Nanobody design against a TF-B3 domain

The surface covered by the binder is a largely nonpolar face of strands, bordered by loops, on a TF-B3 domain-containing protein from Liquidambar formosana. All structures and outcomes here come from a structural model and remain plausible but untested predictions.

Target sequence: MAAFDLNSYPWAIRKQLTASDVNGSSRLLLPTESVEDHVLTYFDQLRIAEIESKRGARVVVRDVDTNSEHHLTFKRWPSTNSYVLINNWKHDFVRRKNLRQGDEILLLWNRSESAFYFSALLHHAAAI

Starting nanobody: EVQLVESGGGLVQAGGSLRLSCVASGIIGSINSMAWYRQPPGNERDWVATIFGRFILYADSVKGRFTVSRDNAKNTLYLQMNSLEPEDTATYYCWDLFRQIWGQGTLVTVSS

Computed backbone of the complex, before any changes:
């Protein structure tokens, strides 16, 4: 990859949580195009191979709302050609932050720390 | 309706300093996830800095010279710009990451 990266980073991925993101399995489904454009463009081939493997890539996700650090797995699901954060998503985020369908989240890849930064805007917690 | 209004731009000599403000109106709650961008004349908008909760990220070209801060009581985001260079000449915009809205911009001109 060329040594000079454009300073168009960081572009935060924004998603409104769906029922499946907060119910059932422990996974956050990420918008494919946003991940490819704003996260994977900074990954080398070794890291790409990890997210496409059965195991996935272990990643740090820092919750900037609570100043806490969490360890999840970032992985590509070939069957749907989609990207997910799994393993601890439900316990560490949905349950801990009381996330519900319709809440909004931001997810930002920090290249220098090789970590995701996370924030949530809870539409259900207060009548605003 | 949510609106972002930048101010504090102007003409300054190289080596000088300016402080930009971005006032958010119509927001209930805090301004916790915001960014500064700039658009040099005839060019695309370039990222300058992002504040994301307690974390602040800077473009390499401004690191050490620019500082972002926030006053939630006033719903105002600041950009302190020091050691300005002619290459910093641009219209500066703030951006709300959750609401995906831009301010109108404030022009900064740095003369040699």
């Amino acid at each position: 990859m060329a040594a000079f990266d454009l300073n168009s980073y960081p572009w935060a991925i924004r998603k409104q949580l769906t029922a499946s993101d907060v119910n059932g399995s422990s996974r956050l489904l990420l918008p494919t195009e946003s991940v490819e454009d704003h996260v994977l463009t900074y990954f080398d081939q070794l890291r790409i191979a990890e997210i496409e493997s059965k195991r996935g890539a272990r990643v740090v996700v820092r919750d900037v709302d609570t100043n806490s650090e969490h360890h999840l797995t970032f992985k590509r699901w070939p069957s749907t050609n989609s990207y997910v954060l799994i393993n601890n998503w439900k316990h560490d985020f949905v349950r801990r932050k009381n996330l519900r369908q319709g809440d909004e989240i931001l997810l930002l890849w920090n290249r220098s720390e090789s970590a995701f930064y996370f924030s949530a805007l809870l539409h259900h917690a207060a009548a605003i | 309706e949510v609106q972002l209004v930048e101010s504090g731009g102007g003409l300054v000599q190289a080596g000088g300093s300016l402080r930009l403000s971005c006032v958010a109106s119509g927001i209930i709650g805090s301004i916790n996830s915001m960014a500064w961008y700039r658009q040099p004349p005839g060019n695309e908008r370039d990222w300058v800095a992002t504040i994301f909760g307690r974390f602040i990220l800077y473009a390499d070209s401004v690191k050490g010279r620019f500082t972002v801060s926030r006053d939630n009581a006033k719903n105002t985001l600041y950009l302190q710009m020091n050691s300005l260079e002619p290459e910093d000449t641009a219209t500066y915009y703030c951006w709300d990451l959750f609401r995906q809205i831009w301010g109108q911009g404030t022009l900064v001109t740095v003369s040699s």

Numbering is sequential along each chain, without an antibody scheme. The binder's CDR2 loop lies over the target's Val64, Asn67 and Tyr117, its CDR3 loop lies over Leu106 and neighbouring strands, and its framework Trp47 meets the target's Tyr9 and Pro10. Each design modifies the template, meaning the best design so far, and is compared with it.

The first design has isoleucine in place of Leu97 in CDR3, and it ranks worse. Both side chains touch the target's Leu106, but the binder shifts and its Arg99 now meets the target's Leu121. Isoleucine branches closer to the backbone, which may alter how the loop sits.

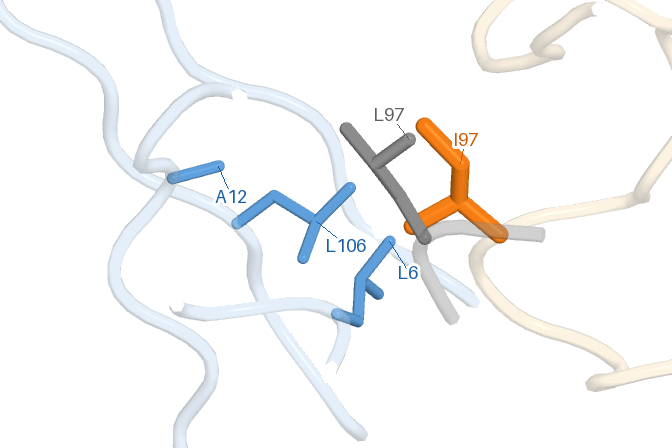
Isoleucine in place of Leu97 near the target's Leu106, with the old side chain gray, the new one orange and target residues blue. Dashes in these pictures mark polar contacts in a single prediction; the discussion ignores those that don't recur across predictions.

With leucine in place of Phe52 in CDR2, predicted binding is essentially unchanged. The ring covers the target's Val64, Leu106, Tyr117, Phe118 and Ser119, whereas leucine keeps only Val64 and Tyr117. The binder's Arg54 gains a hydrogen bond to the target's Asn67, perhaps offsetting the loss. The template keeps phenylalanine.

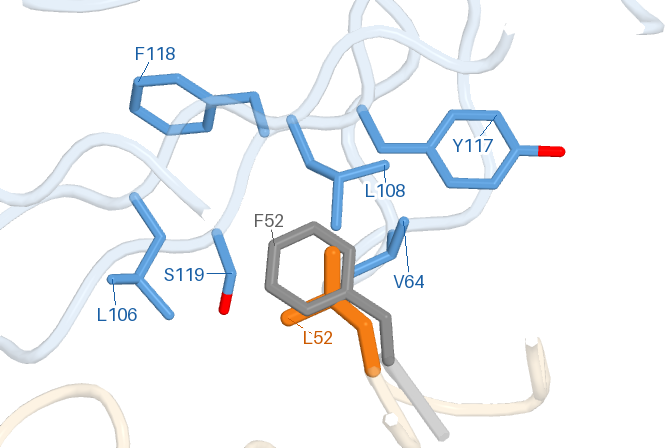
Leucine in place of Phe52, with the target's Val64, Leu106 and Tyr117.

Valine in place of Thr50 and leucine in place of Ala59, both in CDR2, are together predicted to be neutral. Neither original residue makes steady contact, nor does Leu59. In a shifted pose, Val50 reaches the target's Trp11, and the binder's Trp47 trades the target's Tyr9 for Trp11. This exchange of nonpolar contacts is not carried forward.

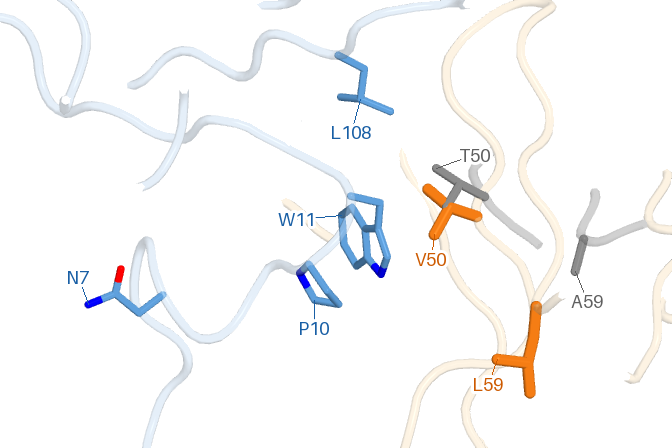
Valine in place of Thr50 and leucine in place of Ala59, with the target's Pro10 and Trp11.

Glutamine in place of Leu57 in CDR2 is expected to reduce affinity. Leucine only grazes the target's Pro10 and Leu108. Glutamine hydrogen-bonds to the backbone of the target's Phe43, with the binder in a different pose. A polar amide may be poorly suited to the original nonpolar surroundings.

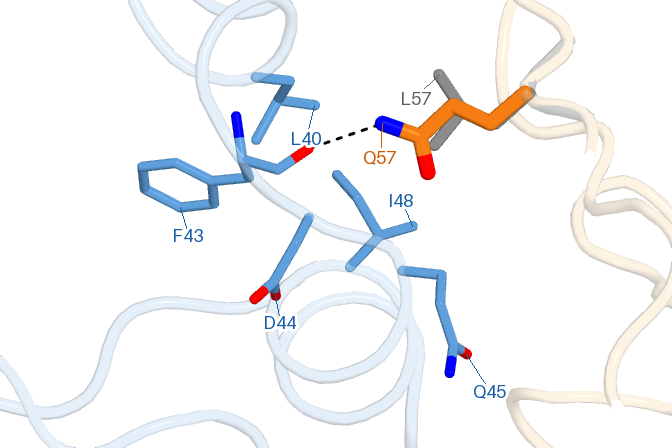
Glutamine in place of Leu57 near the target's Phe43, with the old binder overlaid on the new pose.

Proline in place of Gly53 with tyrosine in place of Leu57 ranks far worse. These CDR2 positions originally brush the target's Val64 and its Pro10 and Leu108, respectively, and the model now cannot place the binder reliably. Proline's rigidity or tyrosine's bulk could be responsible.

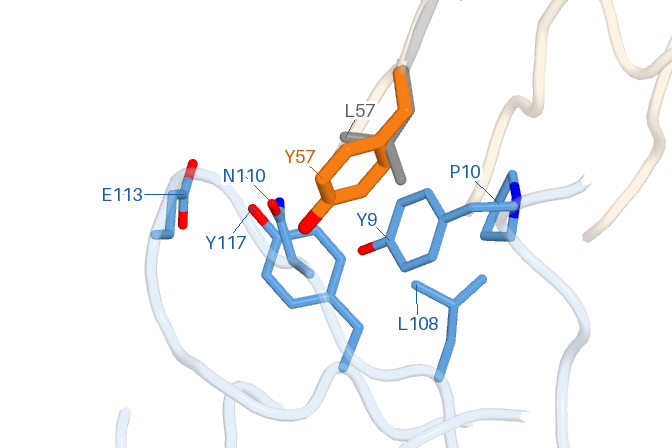
Tyrosine in place of Leu57, overlaid on the template's pose near the target's Pro10 and Leu108.

Isoleucine in place of Phe52 is predicted to be severely damaging. The ring's broad contact around the target's Val64 and Tyr117 gives way to an uncertain pose. Since leucine is tolerated, the likely difficulty is isoleucine's branching next to the backbone.

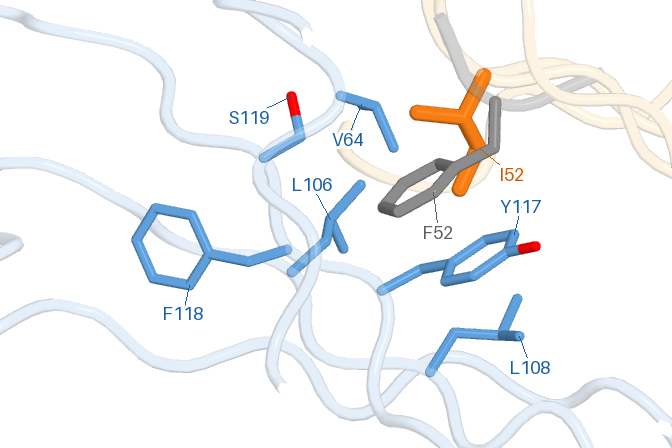
Isoleucine in place of Phe52, overlaid on the template's pose beside the target's Val64 and Tyr117.

For serine in place of Arg54 in CDR2, predicted binding is greatly reduced. Arginine rests against the target's Asn67, while the serine design has no dependable pose. The position may need a side chain with longer reach.

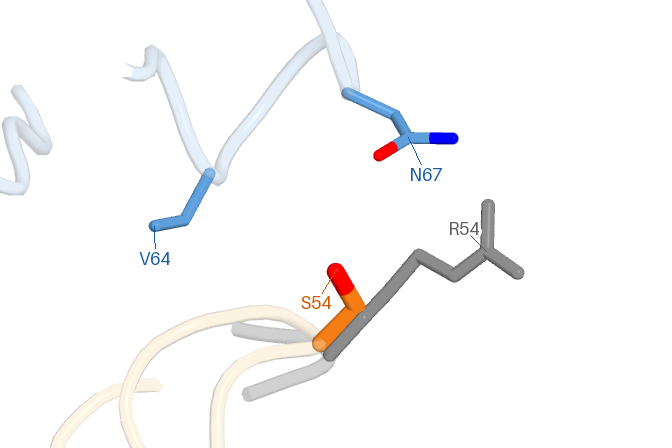
Serine in place of Arg54, overlaid on the template's pose near the target's Val64 and Asn67.

Tyrosine in place of Phe52 ranks far worse. The added hydroxyl is enough to leave the placement uncertain. Among the target's Val64, Leu106 and Tyr117, it plausibly lacks room or a hydrogen-bonding partner.

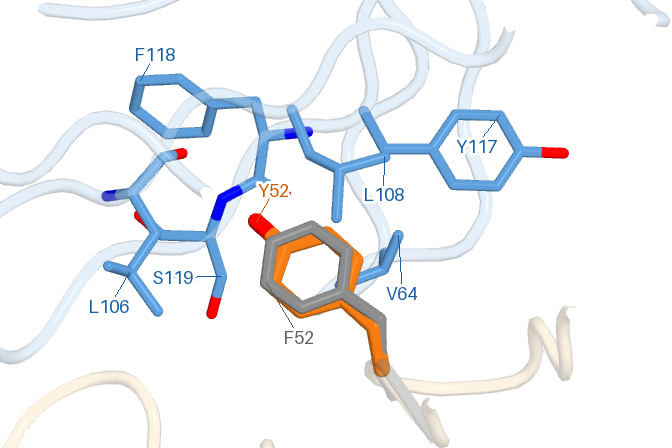
Tyrosine in place of Phe52, overlaid on the template's pose with the target's Val64, Leu106 and Tyr117.

Glycine in place of Phe55 in CDR2 is predicted to be deleterious. Phenylalanine lies against the target's Val64 and Tyr117, and glycine retains only a faint touch on Tyr117. Removing the side chain probably sacrifices nonpolar contact and may loosen the loop.

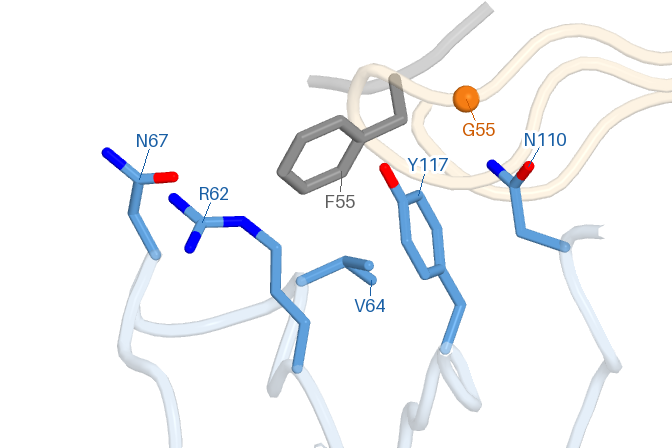
Glycine in place of Phe55, with the target's Val64 and Tyr117.

A design combining leucine in place of Ile28 in CDR1 with isoleucine in place of Phe52 is expected to reduce affinity sharply. Ile28 has no steady target contact, and the new pose is unreliable. Ile52 alone has the same effect, so little can be learned about Leu28.

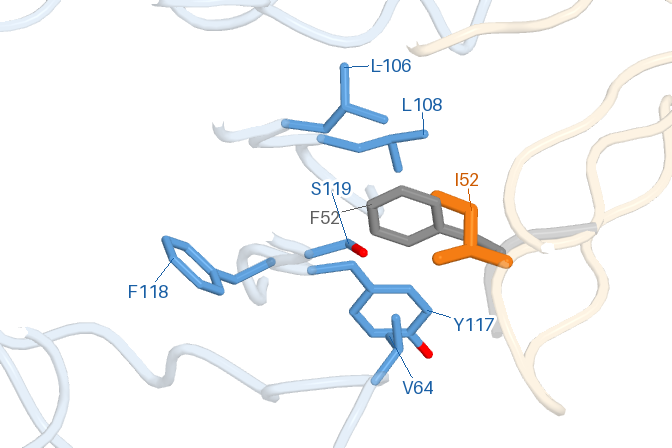
Isoleucine in place of Phe52 in the paired design, overlaid on the template's pose near the target's Val64 and Tyr117.

Tyrosine in place of Arg54 with alanine in place of Phe55 is expected to enhance affinity. Tyr54 keeps arginine's contact with the target's Asn67 and adds Val64, while Ala55 gives up Val64 but still meets Tyr117. The ring effectively moves one position along CDR2, where it may fit better, although neither replacement can be credited alone. This design becomes the template.

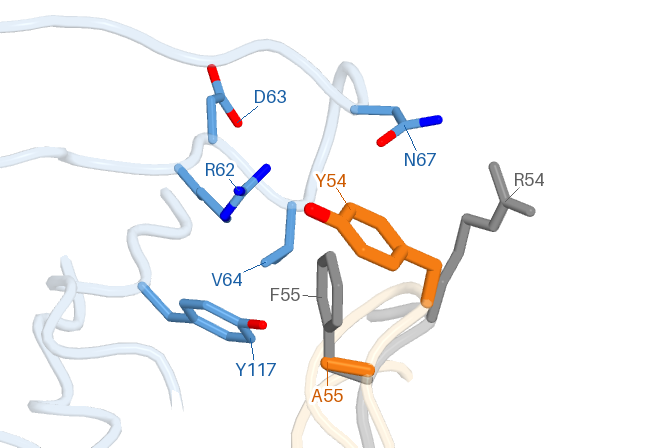
Tyrosine in place of Arg54 and alanine in place of Phe55, with the target's Val64, Asn67 and Tyr117.

Aspartate in place of Phe52 plus glycine in place of Leu57 is predicted to be strongly deleterious. In the template, Phe52 covers the target's nonpolar patch and Leu57 contacts its Pro10. The new design has no trustworthy pose. Burying a charge and removing a nonpolar side chain could both contribute.

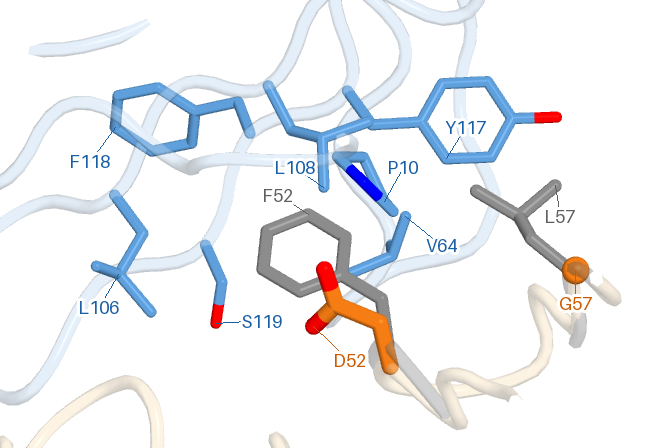
Aspartate in place of Phe52 and glycine in place of Leu57, overlaid on the template's pose with the target's Pro10, Val64 and Leu106.

With leucine in place of Tyr54 and glycine in place of Ala55, predicted binding is reduced. Leu54 loses the target's Asn67 and only skims Val64, and Gly55 loses Tyr117. The smaller pair seems unable to span this surface.

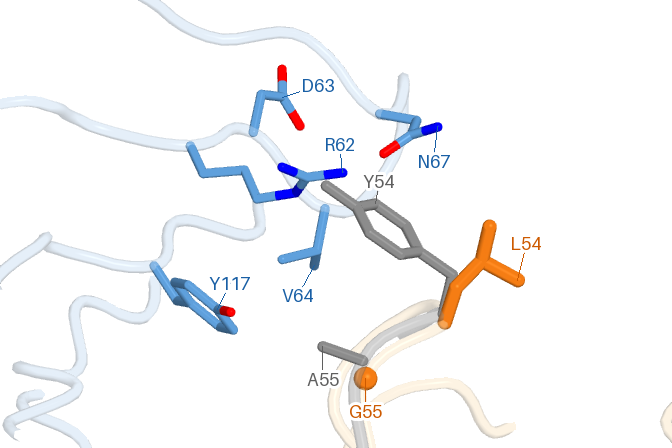
Leucine in place of Tyr54 and glycine in place of Ala55, with the target's Val64, Asn67 and Tyr117.

Aspartate in place of Tyr54, again with glycine in place of Ala55, ranks worse. Neither position keeps steady contact with the target's Val64, Asn67 or Tyr117. A short, charged side chain is probably a poor substitute for the ring, but the shared glycine prevents assigning the loss to position 54.

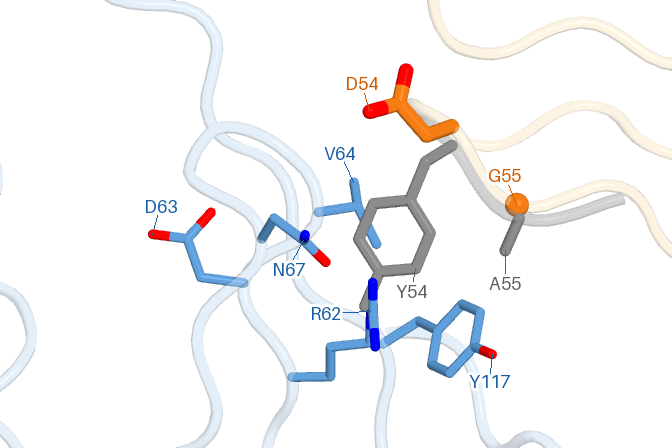
Aspartate in place of Tyr54 and glycine in place of Ala55, with the target's Val64, Asn67 and Tyr117.

Isoleucine in place of Leu97, now on the Tyr54 and Ala55 template, is predicted to be deleterious. Contact with the target's Leu106 persists, but the binder shifts and its Phe98 loses a backbone hydrogen bond to the target's Arg14. The same result on both templates suggests that leucine's shape helps seat CDR3.

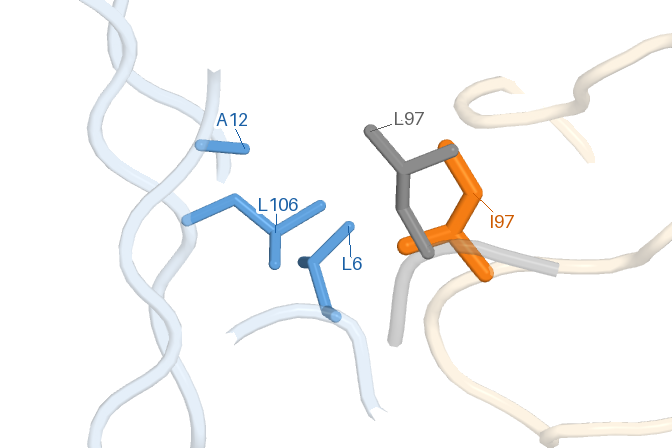
Isoleucine in place of Leu97, beside the target's Leu6, Ala12 and Leu106.

Asparagine in place of Thr50 in CDR2 with glycine in place of Phe98 in CDR3 ranks far worse. Thr50 merely brushes the target's Pro10, whereas Phe98 lies across its Glu104, Ile105, Leu106, Ser119, Ala120 and Leu121. The binder can no longer be placed with confidence. Loss of the ring is the likelier cause, though it is not tested alone.

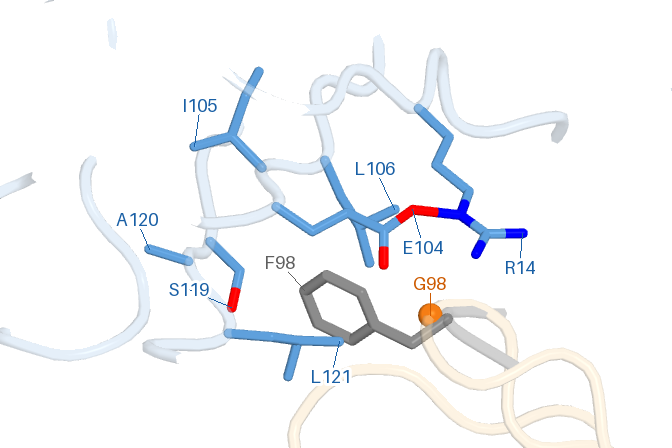
Glycine in place of Phe98, with the target's Glu104, Leu106 and Leu121.

Alanine in place of Gly53 in CDR2 is predicted to be beneficial. Glycine only grazes the target's Val64, while alanine sits against Asp65. The binder's Tyr54 also reaches Asp65 and forms a backbone-to-backbone hydrogen bond with Val64, and Ser33 in CDR1 hydrogen-bonds to the target's Ser119. In exchange, Phe52 loses the target's Leu106 and Phe118, and Phe98 loses its bond to Arg14. The methyl group may settle CDR2 against the target's loop. Ala53 joins the template.

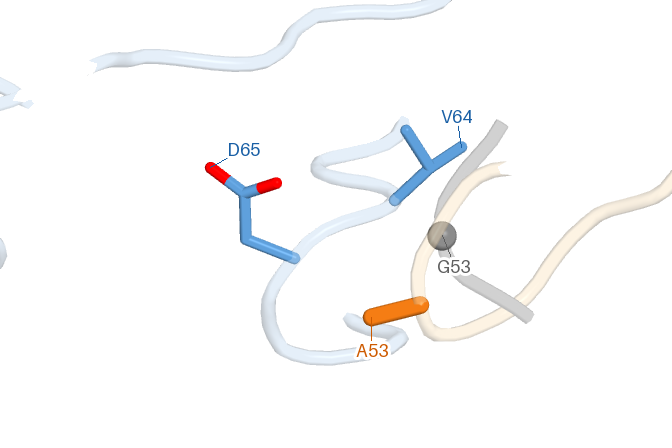
Alanine in place of Gly53, with the target's Val64 and Asp65.

Threonine in place of Tyr54 is expected to reduce affinity. Tyrosine lies along the target's Val64 to Asn67, with backbone hydrogen bonds to Arg62 and Val64. Threonine makes only a hydrogen bond to the Val64 backbone. The binder's Ser33 and Gln100 lose their bonds to the target's Ser119 and Arg14, and its Glu44 approaches the like-charged target Asp5. Nonpolar contacts gained elsewhere apparently do not compensate. This single replacement supports the value of a large side chain here.

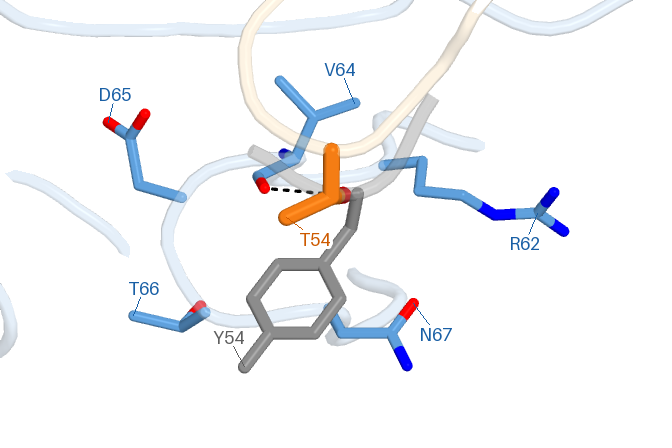
Threonine in place of Tyr54, with the target's Arg62, Val64 and Asn67.

Valine in place of Ala55 with glycine in place of Tyr58, both in CDR2, is predicted to be highly damaging. Valine touches the target's Val64 and Tyr117, as alanine does in this template, and position 58 has no steady contact either way. The binder's Phe52 regains the target's Leu106 and Phe118, but Ser33 loses Ser119, and Tyr54 loses Asp65 and its backbone bond with Val64. These changes do not fully explain so large a drop, and either replacement might disturb the loop.

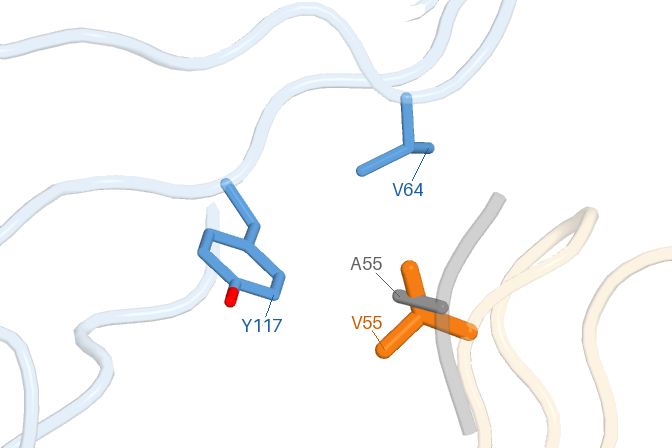
Valine in place of Ala55, with the target's Val64 and Tyr117.

The best design overall carries Ala53, Tyr54 and Ala55. It ranks far better than the starting nanobody, and its interface is predicted with confidence, although the binder's Asp60 lies near the like-charged target Asp5.

Final nanobody: EVQLVESGGGLVQAGGSLRLSCVASGIIGSINSMAWYRQPPGNERDWVATIFAYAILYADSVKGRFTVSRDNAKNTLYLQMNSLEPEDTATYYCWDLFRQIWGQGTLVTVSS

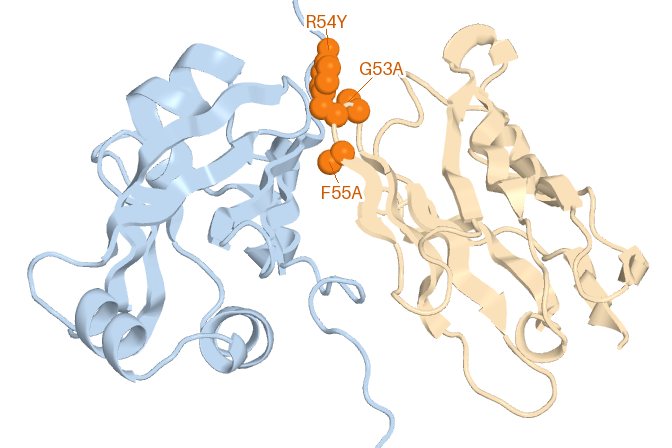
The final complex, with the target pale blue, the binder pale orange and side chains that differ from the start as orange spheres.

For this target, the predictions favor a CDR2 that follows the loop from Val64 to Asn67, with alanine at binder position 53, a large tyrosine at 54 and alanine beside it at 55. Binder position 52 prefers phenylalanine or leucine against the target's Val64, and 57 suits leucine near the target's Leu108 and Tyr117. In CDR3, the predictions favor leucine at 97 against the target's Leu106 and retention of the ring at 98 across its strands. The binder's Trp47, Ser33 and Gln100 complete the modelled interface, though none is varied.

The predictions disfavor isoleucine at binder positions 52 and 97, tyrosine at 52, short polar side chains at 54, glycine at 55 and glutamine at 57. Aspartate at 52, proline at 53 and glycine at 98 also warrant caution, although each appears only alongside another replacement.